Scientist: The target is a RING-type E3 ubiquitin transferase from Emiliania huxleyi: PELLEQLQCPLSLDFMKDPVMAASGQTYERAAIEKWLAMGKRTDPMSGQQLEHTDLVPNVLVRSL

The starting binder is a nanobody, numbered sequentially along its chain: QVQLAETGGGLVQPGGARTLSCAASESVASFIVMGWYRQAPGKPRELVAEIFRSGFLVYGDSLKGRFTISRDNAANTVNLQMNNLAPEDTALYYCNAVSFSRRDANHYWGQGTQVTVSS

The two are predicted to dock like this:
């Protein structure tokens, strides 16, 4: 049951077309997390965890579903 | 359209305390994060505190544990308790909120409330 929730971006609430993993390990739609970072934020938007870096890594498992 | 309104500012003596409140036109639980920033004259705006929808709290480095942020869902406010105030805390304090919609990310600011600490 939780797998389908992992297919949706927690920020946009849509299925992700370009899922990327932030430094926190949380996966987001690329456009959504990029907007967050563009505001100057350096925290994970769902948890508040400080991000060690702003690199985003494609989440190929989520993309394949 | 989201509106944020700050209250609680004013003059305070060193060592004093003050609570700021931010009322929102939408549920405070609906934002990804709400928080307080401040700006002293000639200085950049700096983070004071944030409260995430999850309940996680982030504080600015310069506060030395003197400030506490909380969310009051019944009053629909986000509050900043400030203790042991000093002249360096003199600033215009802004409420801030971030929400996401499917197509947009929105960053909302209040008009600010002045806190002045005078010796």

Where does it sit?

Colleague: It covers target helix residues A32, K35, W36 and M39, and loops around L11 and from K41 to G48. Binder I32, V33, F52, V98 and F100 surround target W36. All structures and binding outcomes here are computed, not measured.

Scientist: Does V to N at position 58 strengthen binding over the starting baseline?

Colleague: No, predicted binding is about level, so the baseline stays. In CDR2, valine grazes target G48, while asparagine only brushes target T43 and Q50.

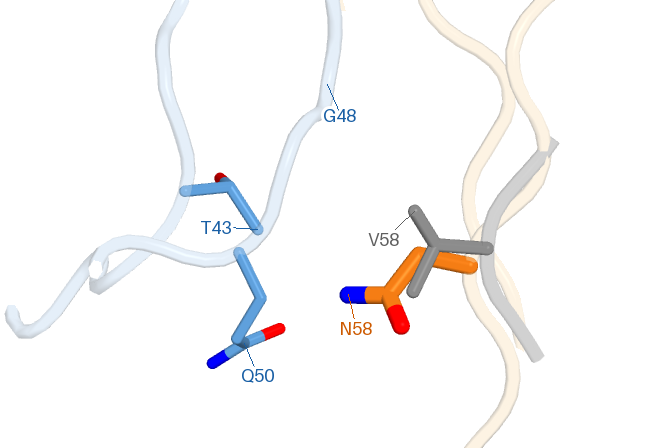
V to N at position 58, old side chain gray and new orange, with target T43, G48 and Q50 in blue. These views use one predicted model apiece and draw its polar contacts as dashes; a bond that most other predictions lack is treated as absent in the text.

Scientist: Is the binder better with E to R at 50, V to I at 98 and F to V at 100?

Colleague: No, it is predicted to be far poorer, with no reliable pose. Binder E50 pairs with target K41 in the baseline, so arginine may be repelled, but two hydrophobic contacts with target W36 change too.

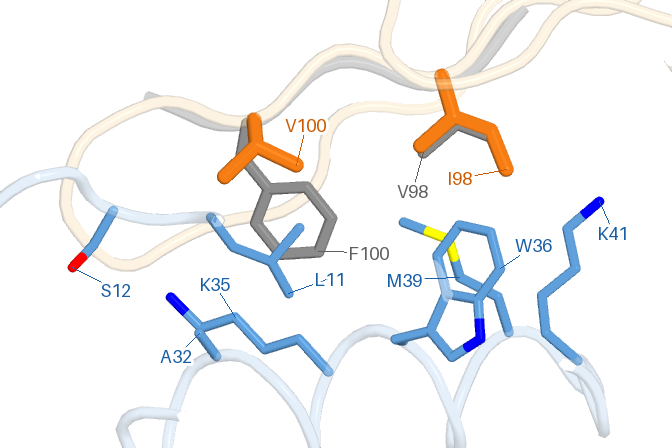
V to I at 98 and F to V at 100, overlaid on the earlier pose near target L11, W36 and M39.

Scientist: Is combining V to I at 58, V to F at 98 and F to H at 100 an improvement?

Colleague: No, a large predicted step backward, with uncertain placement. Phenylalanine may crowd target W36 and M39, or histidine may be too polar beside target L11.

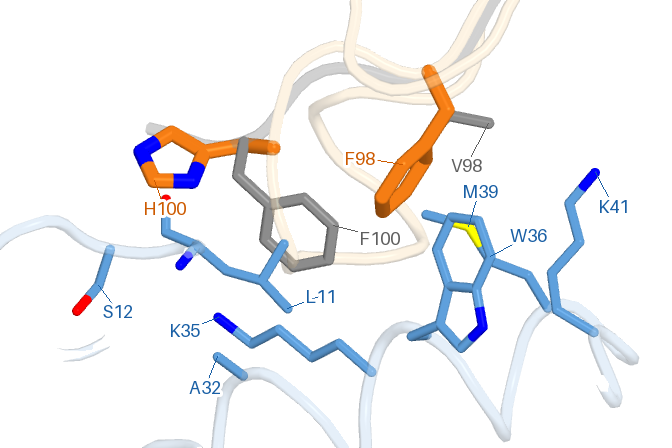
V to F at 98 and F to H at 100, overlaid on the earlier pose near target L11, W36 and M39.

Scientist: Does S to N at 54 raise, lower or preserve binding?

Colleague: It raises predicted binding and becomes the baseline. Serine hydrogen-bonds to the backbone of target M46. Asparagine bonds to that of S47 as well and rests against it, so the longer reach probably helps.

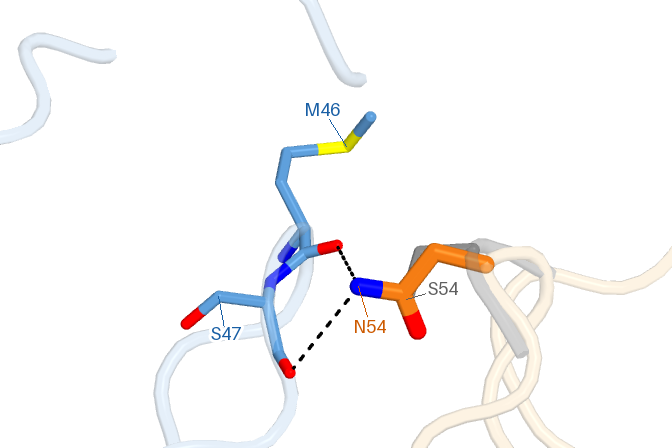
S to N at 54 beside target M46 and S47.

Scientist: Is N to E at 54 beneficial, detrimental or neutral?

Colleague: Detrimental in the prediction, with no dependable pose. Glutamate's side chain cannot donate hydrogen bonds as serine and asparagine do, which may matter against the target backbone.

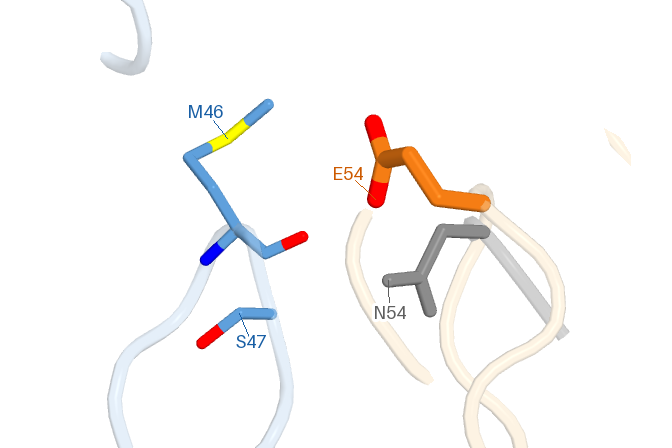
N to E at 54 beside target M46 and S47.

Scientist: How do you rate F to V at 52 with H to E at 107 for affinity?

Colleague: Positive, by prediction, and both carry forward. Valine gives up the ring's contacts, including target W36, and touches S47. Binder E107 keeps contact with target M39 and takes over from binder E50 in a salt bridge to target K41. Neither change can be credited alone.

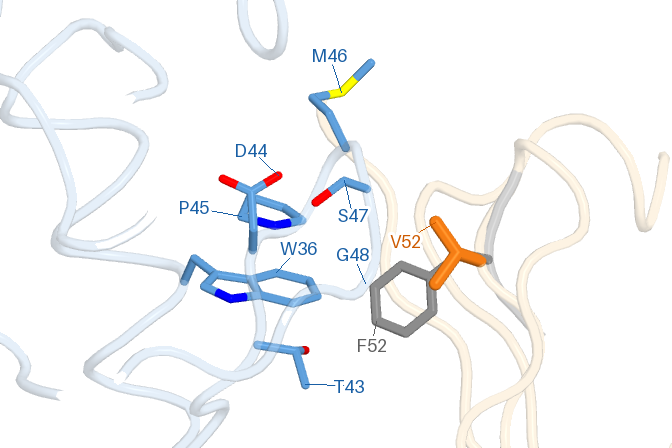
F to V at 52 near target W36, P45 and S47.

Scientist: Do I to M at 32 and R to S at 102 bring stronger binding?

Colleague: No, predicted binding weakens greatly. In CDR1, methionine keeps target L11 but trades W36 and P45 for M46. That lost packing may outweigh binder S102's new backbone hydrogen bond to target S12.

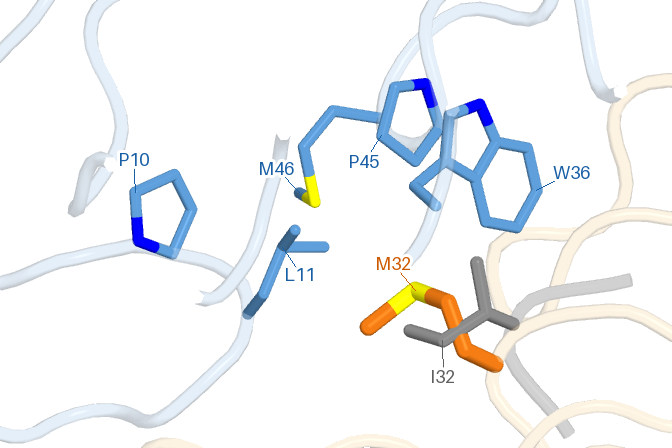
I to M at 32 near target L11, W36, P45 and M46.

Scientist: Does F to S at 100 make a better binder?

Colleague: No, a far poorer one is predicted, without a trustworthy pose. This CDR3 ring lies against target L11, A32 and W36, a hydrophobic patch that small, polar serine probably cannot cover.

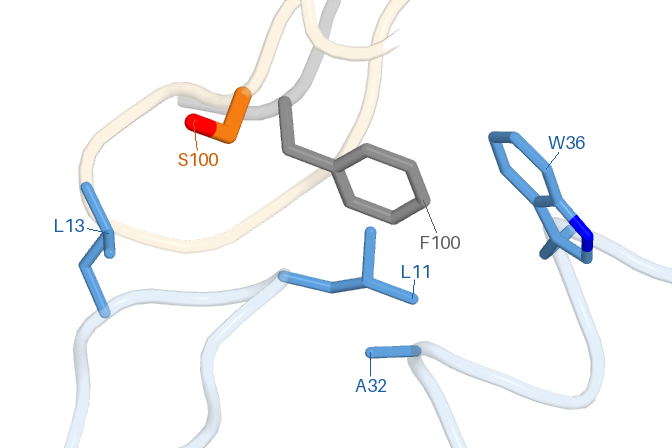
F to S at 100 near target L11, A32 and W36.

Scientist: Is F to I at 100 with R to Y at 103 an improvement?

Colleague: No, a large computed setback. Isoleucine reaches the same three target residues, perhaps less snugly. Binder position 103 also loses its backbone hydrogen bond to target K35, so either change could be responsible.

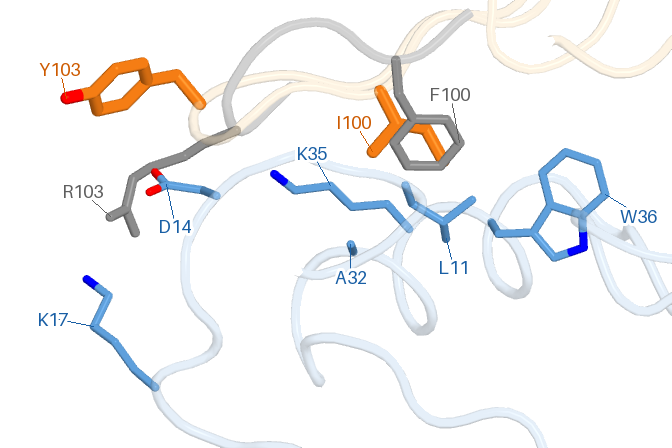
F to I at 100 and R to Y at 103 near target L11, K35 and W36.

Scientist: What do V to W at 33 and R to A at 103 do to binding?

Colleague: They lower predicted binding sharply. Valine touches only target W36, whereas tryptophan adds K35 and M39 in a different pose. Binder position 103 again loses its bond to target K35.

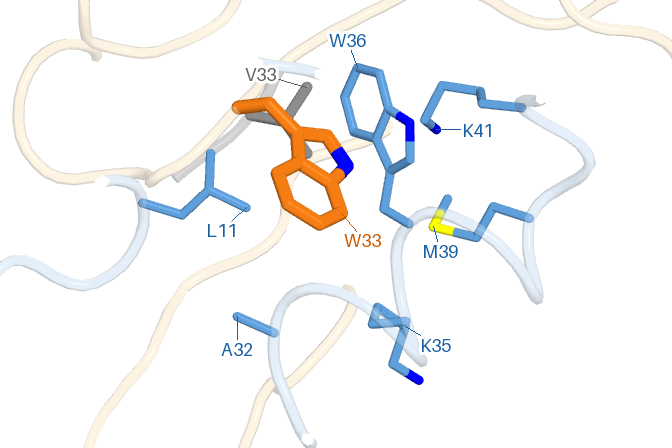
V to W at 33 near target K35, W36 and M39, with the old binder overlaid on the new pose.

Scientist: Which label fits V to W at 33 alone?

Colleague: Strongly detrimental, as modelled. Tryptophan reaches target L11, K35, W36 and M39, but the pose shifts again. Its bulk probably disrupts the fit, even though it touches more residues.

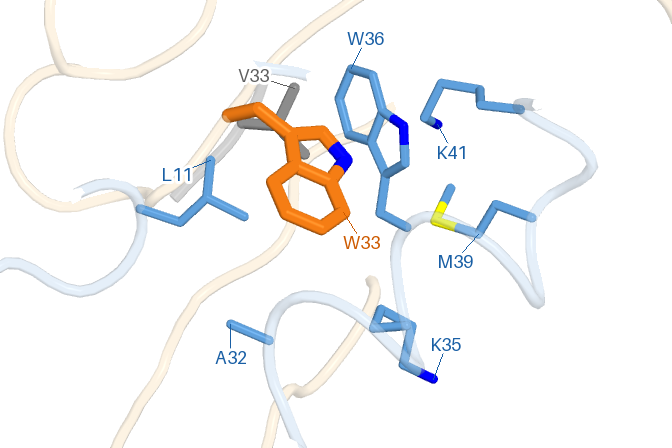
V to W at 33 near target L11, W36 and M39, with the old binder overlaid on the new pose.

Scientist: On this baseline, is V to N at 58 positive, negative or null for affinity?

Colleague: Positive, the prediction says, and it is kept. Where valine skims target G48, asparagine now hydrogen-bonds to its backbone. The same change makes no such bond in the starting design, so the intervening changes may enable it.

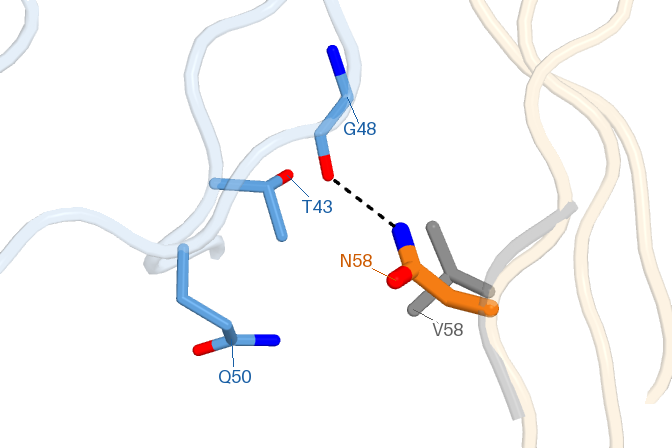
V to N at 58 near target T43, G48 and Q50.

Scientist: Do V to F at 52 and F to N at 56 strengthen binding?

Colleague: No, predicted binding weakens. Binder F52 regains target W36, T43, P45 and G48. However, position 56 trades packing along target S47 to Q49 for a bond to the S47 backbone, and binder N58 loses its bond.

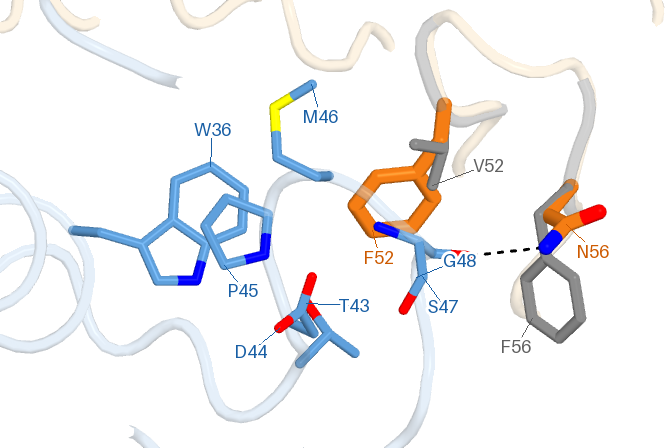
V to F at 52 and F to N at 56 near target W36, P45, S47 and G48.

Scientist: Is the binder better with F to I at 56, F to L at 100 and S to H at 101?

Colleague: No, it is predicted to be much poorer and has no convincing placement. Two packing rings disappear, which may matter more than replacing a serine that merely grazes target S12.

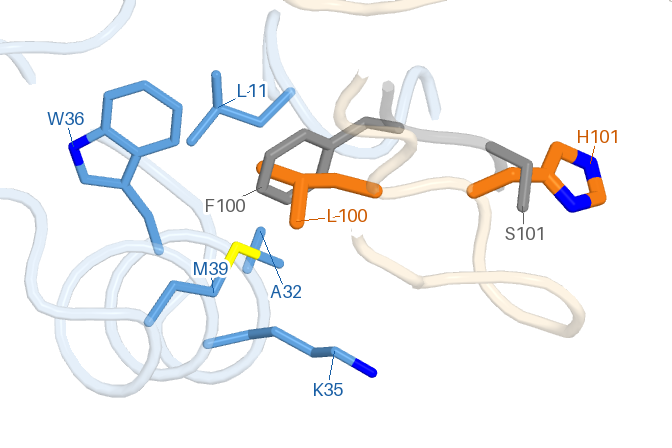
F to L at 100 and S to H at 101 near target L11, A32 and W36.

Scientist: Is V to F at 52 alone an improvement?

Colleague: No, a predicted step backward. The ring packs more fully against target W36 and the nearby loop, but binder N58 loses its bond to target G48, and target K41 switches from binder E107 to E50. Those rearrangements may cost more than the packing gains.

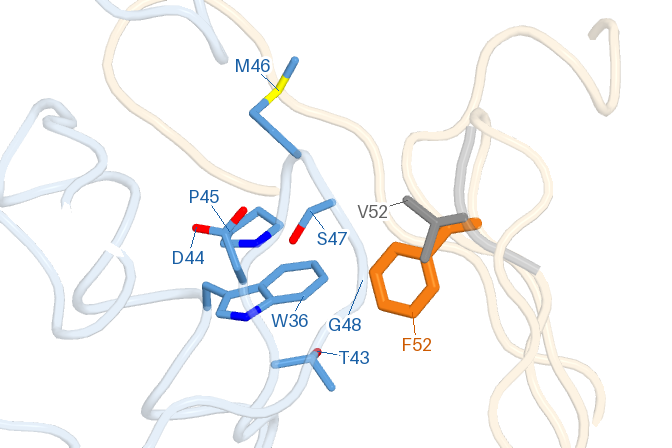
V to F at 52 near target W36, T43, P45 and G48.

Scientist: Do V to F at 52, L to A at 57 and A to G at 105 raise, lower or preserve binding?

Colleague: They raise predicted binding, and all three enter the baseline. Binder F52 regains its packing while N58 keeps its bond, although E107 loses its salt bridge. Position 57 has no steady target contact either way, and 105 loses target K35. The smaller residues may help the loops accommodate the ring, but the contacts don't establish that.

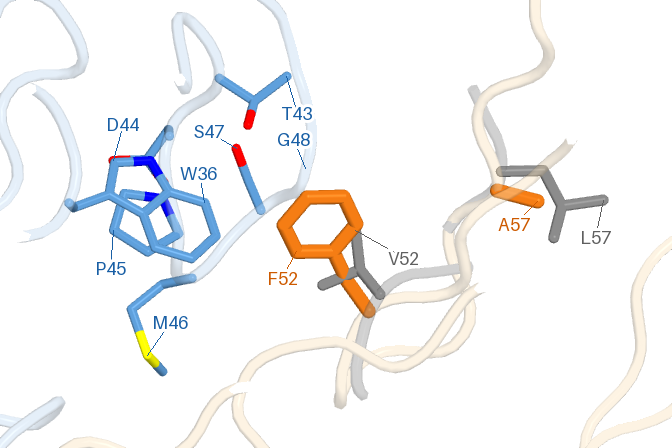
V to F at 52 and L to A at 57, with target W36, P45 and G48.

Scientist: Would you call S to T at 101 beneficial, detrimental or neutral?

Colleague: Neutral in the prediction, so serine stays. Both rest against target S12 and L13, and the extra methyl finds no new partner.

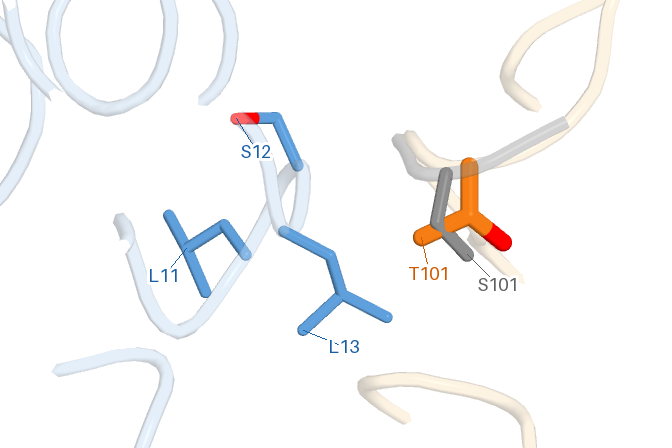
S to T at 101 beside target S12 and L13.

Scientist: How does F to Y at 56 rate for affinity?

Colleague: Null, as computed, so phenylalanine stays. Either ring covers target G48 and Q49, and the hydroxyl apparently adds little.

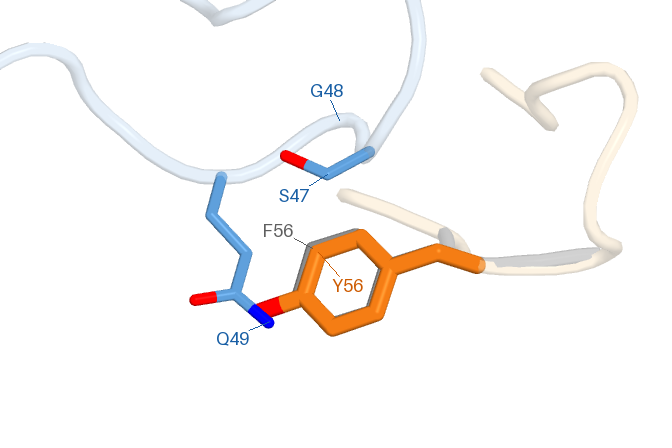
F to Y at 56 beside target G48 and Q49.

Scientist: Which design is best overall?

Colleague: The one carrying S to N at 54, L to A at 57, V to N at 58, A to G at 105 and H to E at 107, with F52 restored. It is predicted to bind far better than the start, with a confidently modelled interface: QVQLAETGGGLVQPGGARTLSCAASESVASFIVMGWYRQAPGKPRELVAEIFRNGFANYGDSLKGRFTISRDNAANTVNLQMNNLAPEDTALYYCNAVSFSRRDGNEYWGQGTQVTVSS

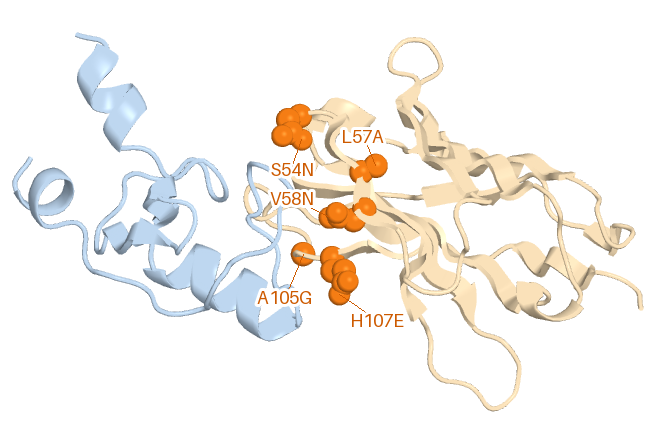
The final complex, target pale blue and binder pale orange, with side chains that differ from the start as orange spheres.

Scientist: What does this target want from a binder?

Colleague: The predictions favor a close hydrophobic fit around target W36: branched aliphatic residues at binder positions 32, 33 and 98, and phenylalanine at 100. Along target M46 to Q49, they favor binder asparagines at 54 and 58 for bonding to the backbone, with an aromatic ring at 56. Binder F52 beats valine only alongside A57 and G105, and E107 lies against target M39, though its own benefit is unresolved.

They disfavor tryptophan at binder position 33, glutamate at 54 and serine at 100. Every design that replaces F100 fares far worse, though most carry other changes too, so they favor keeping that ring.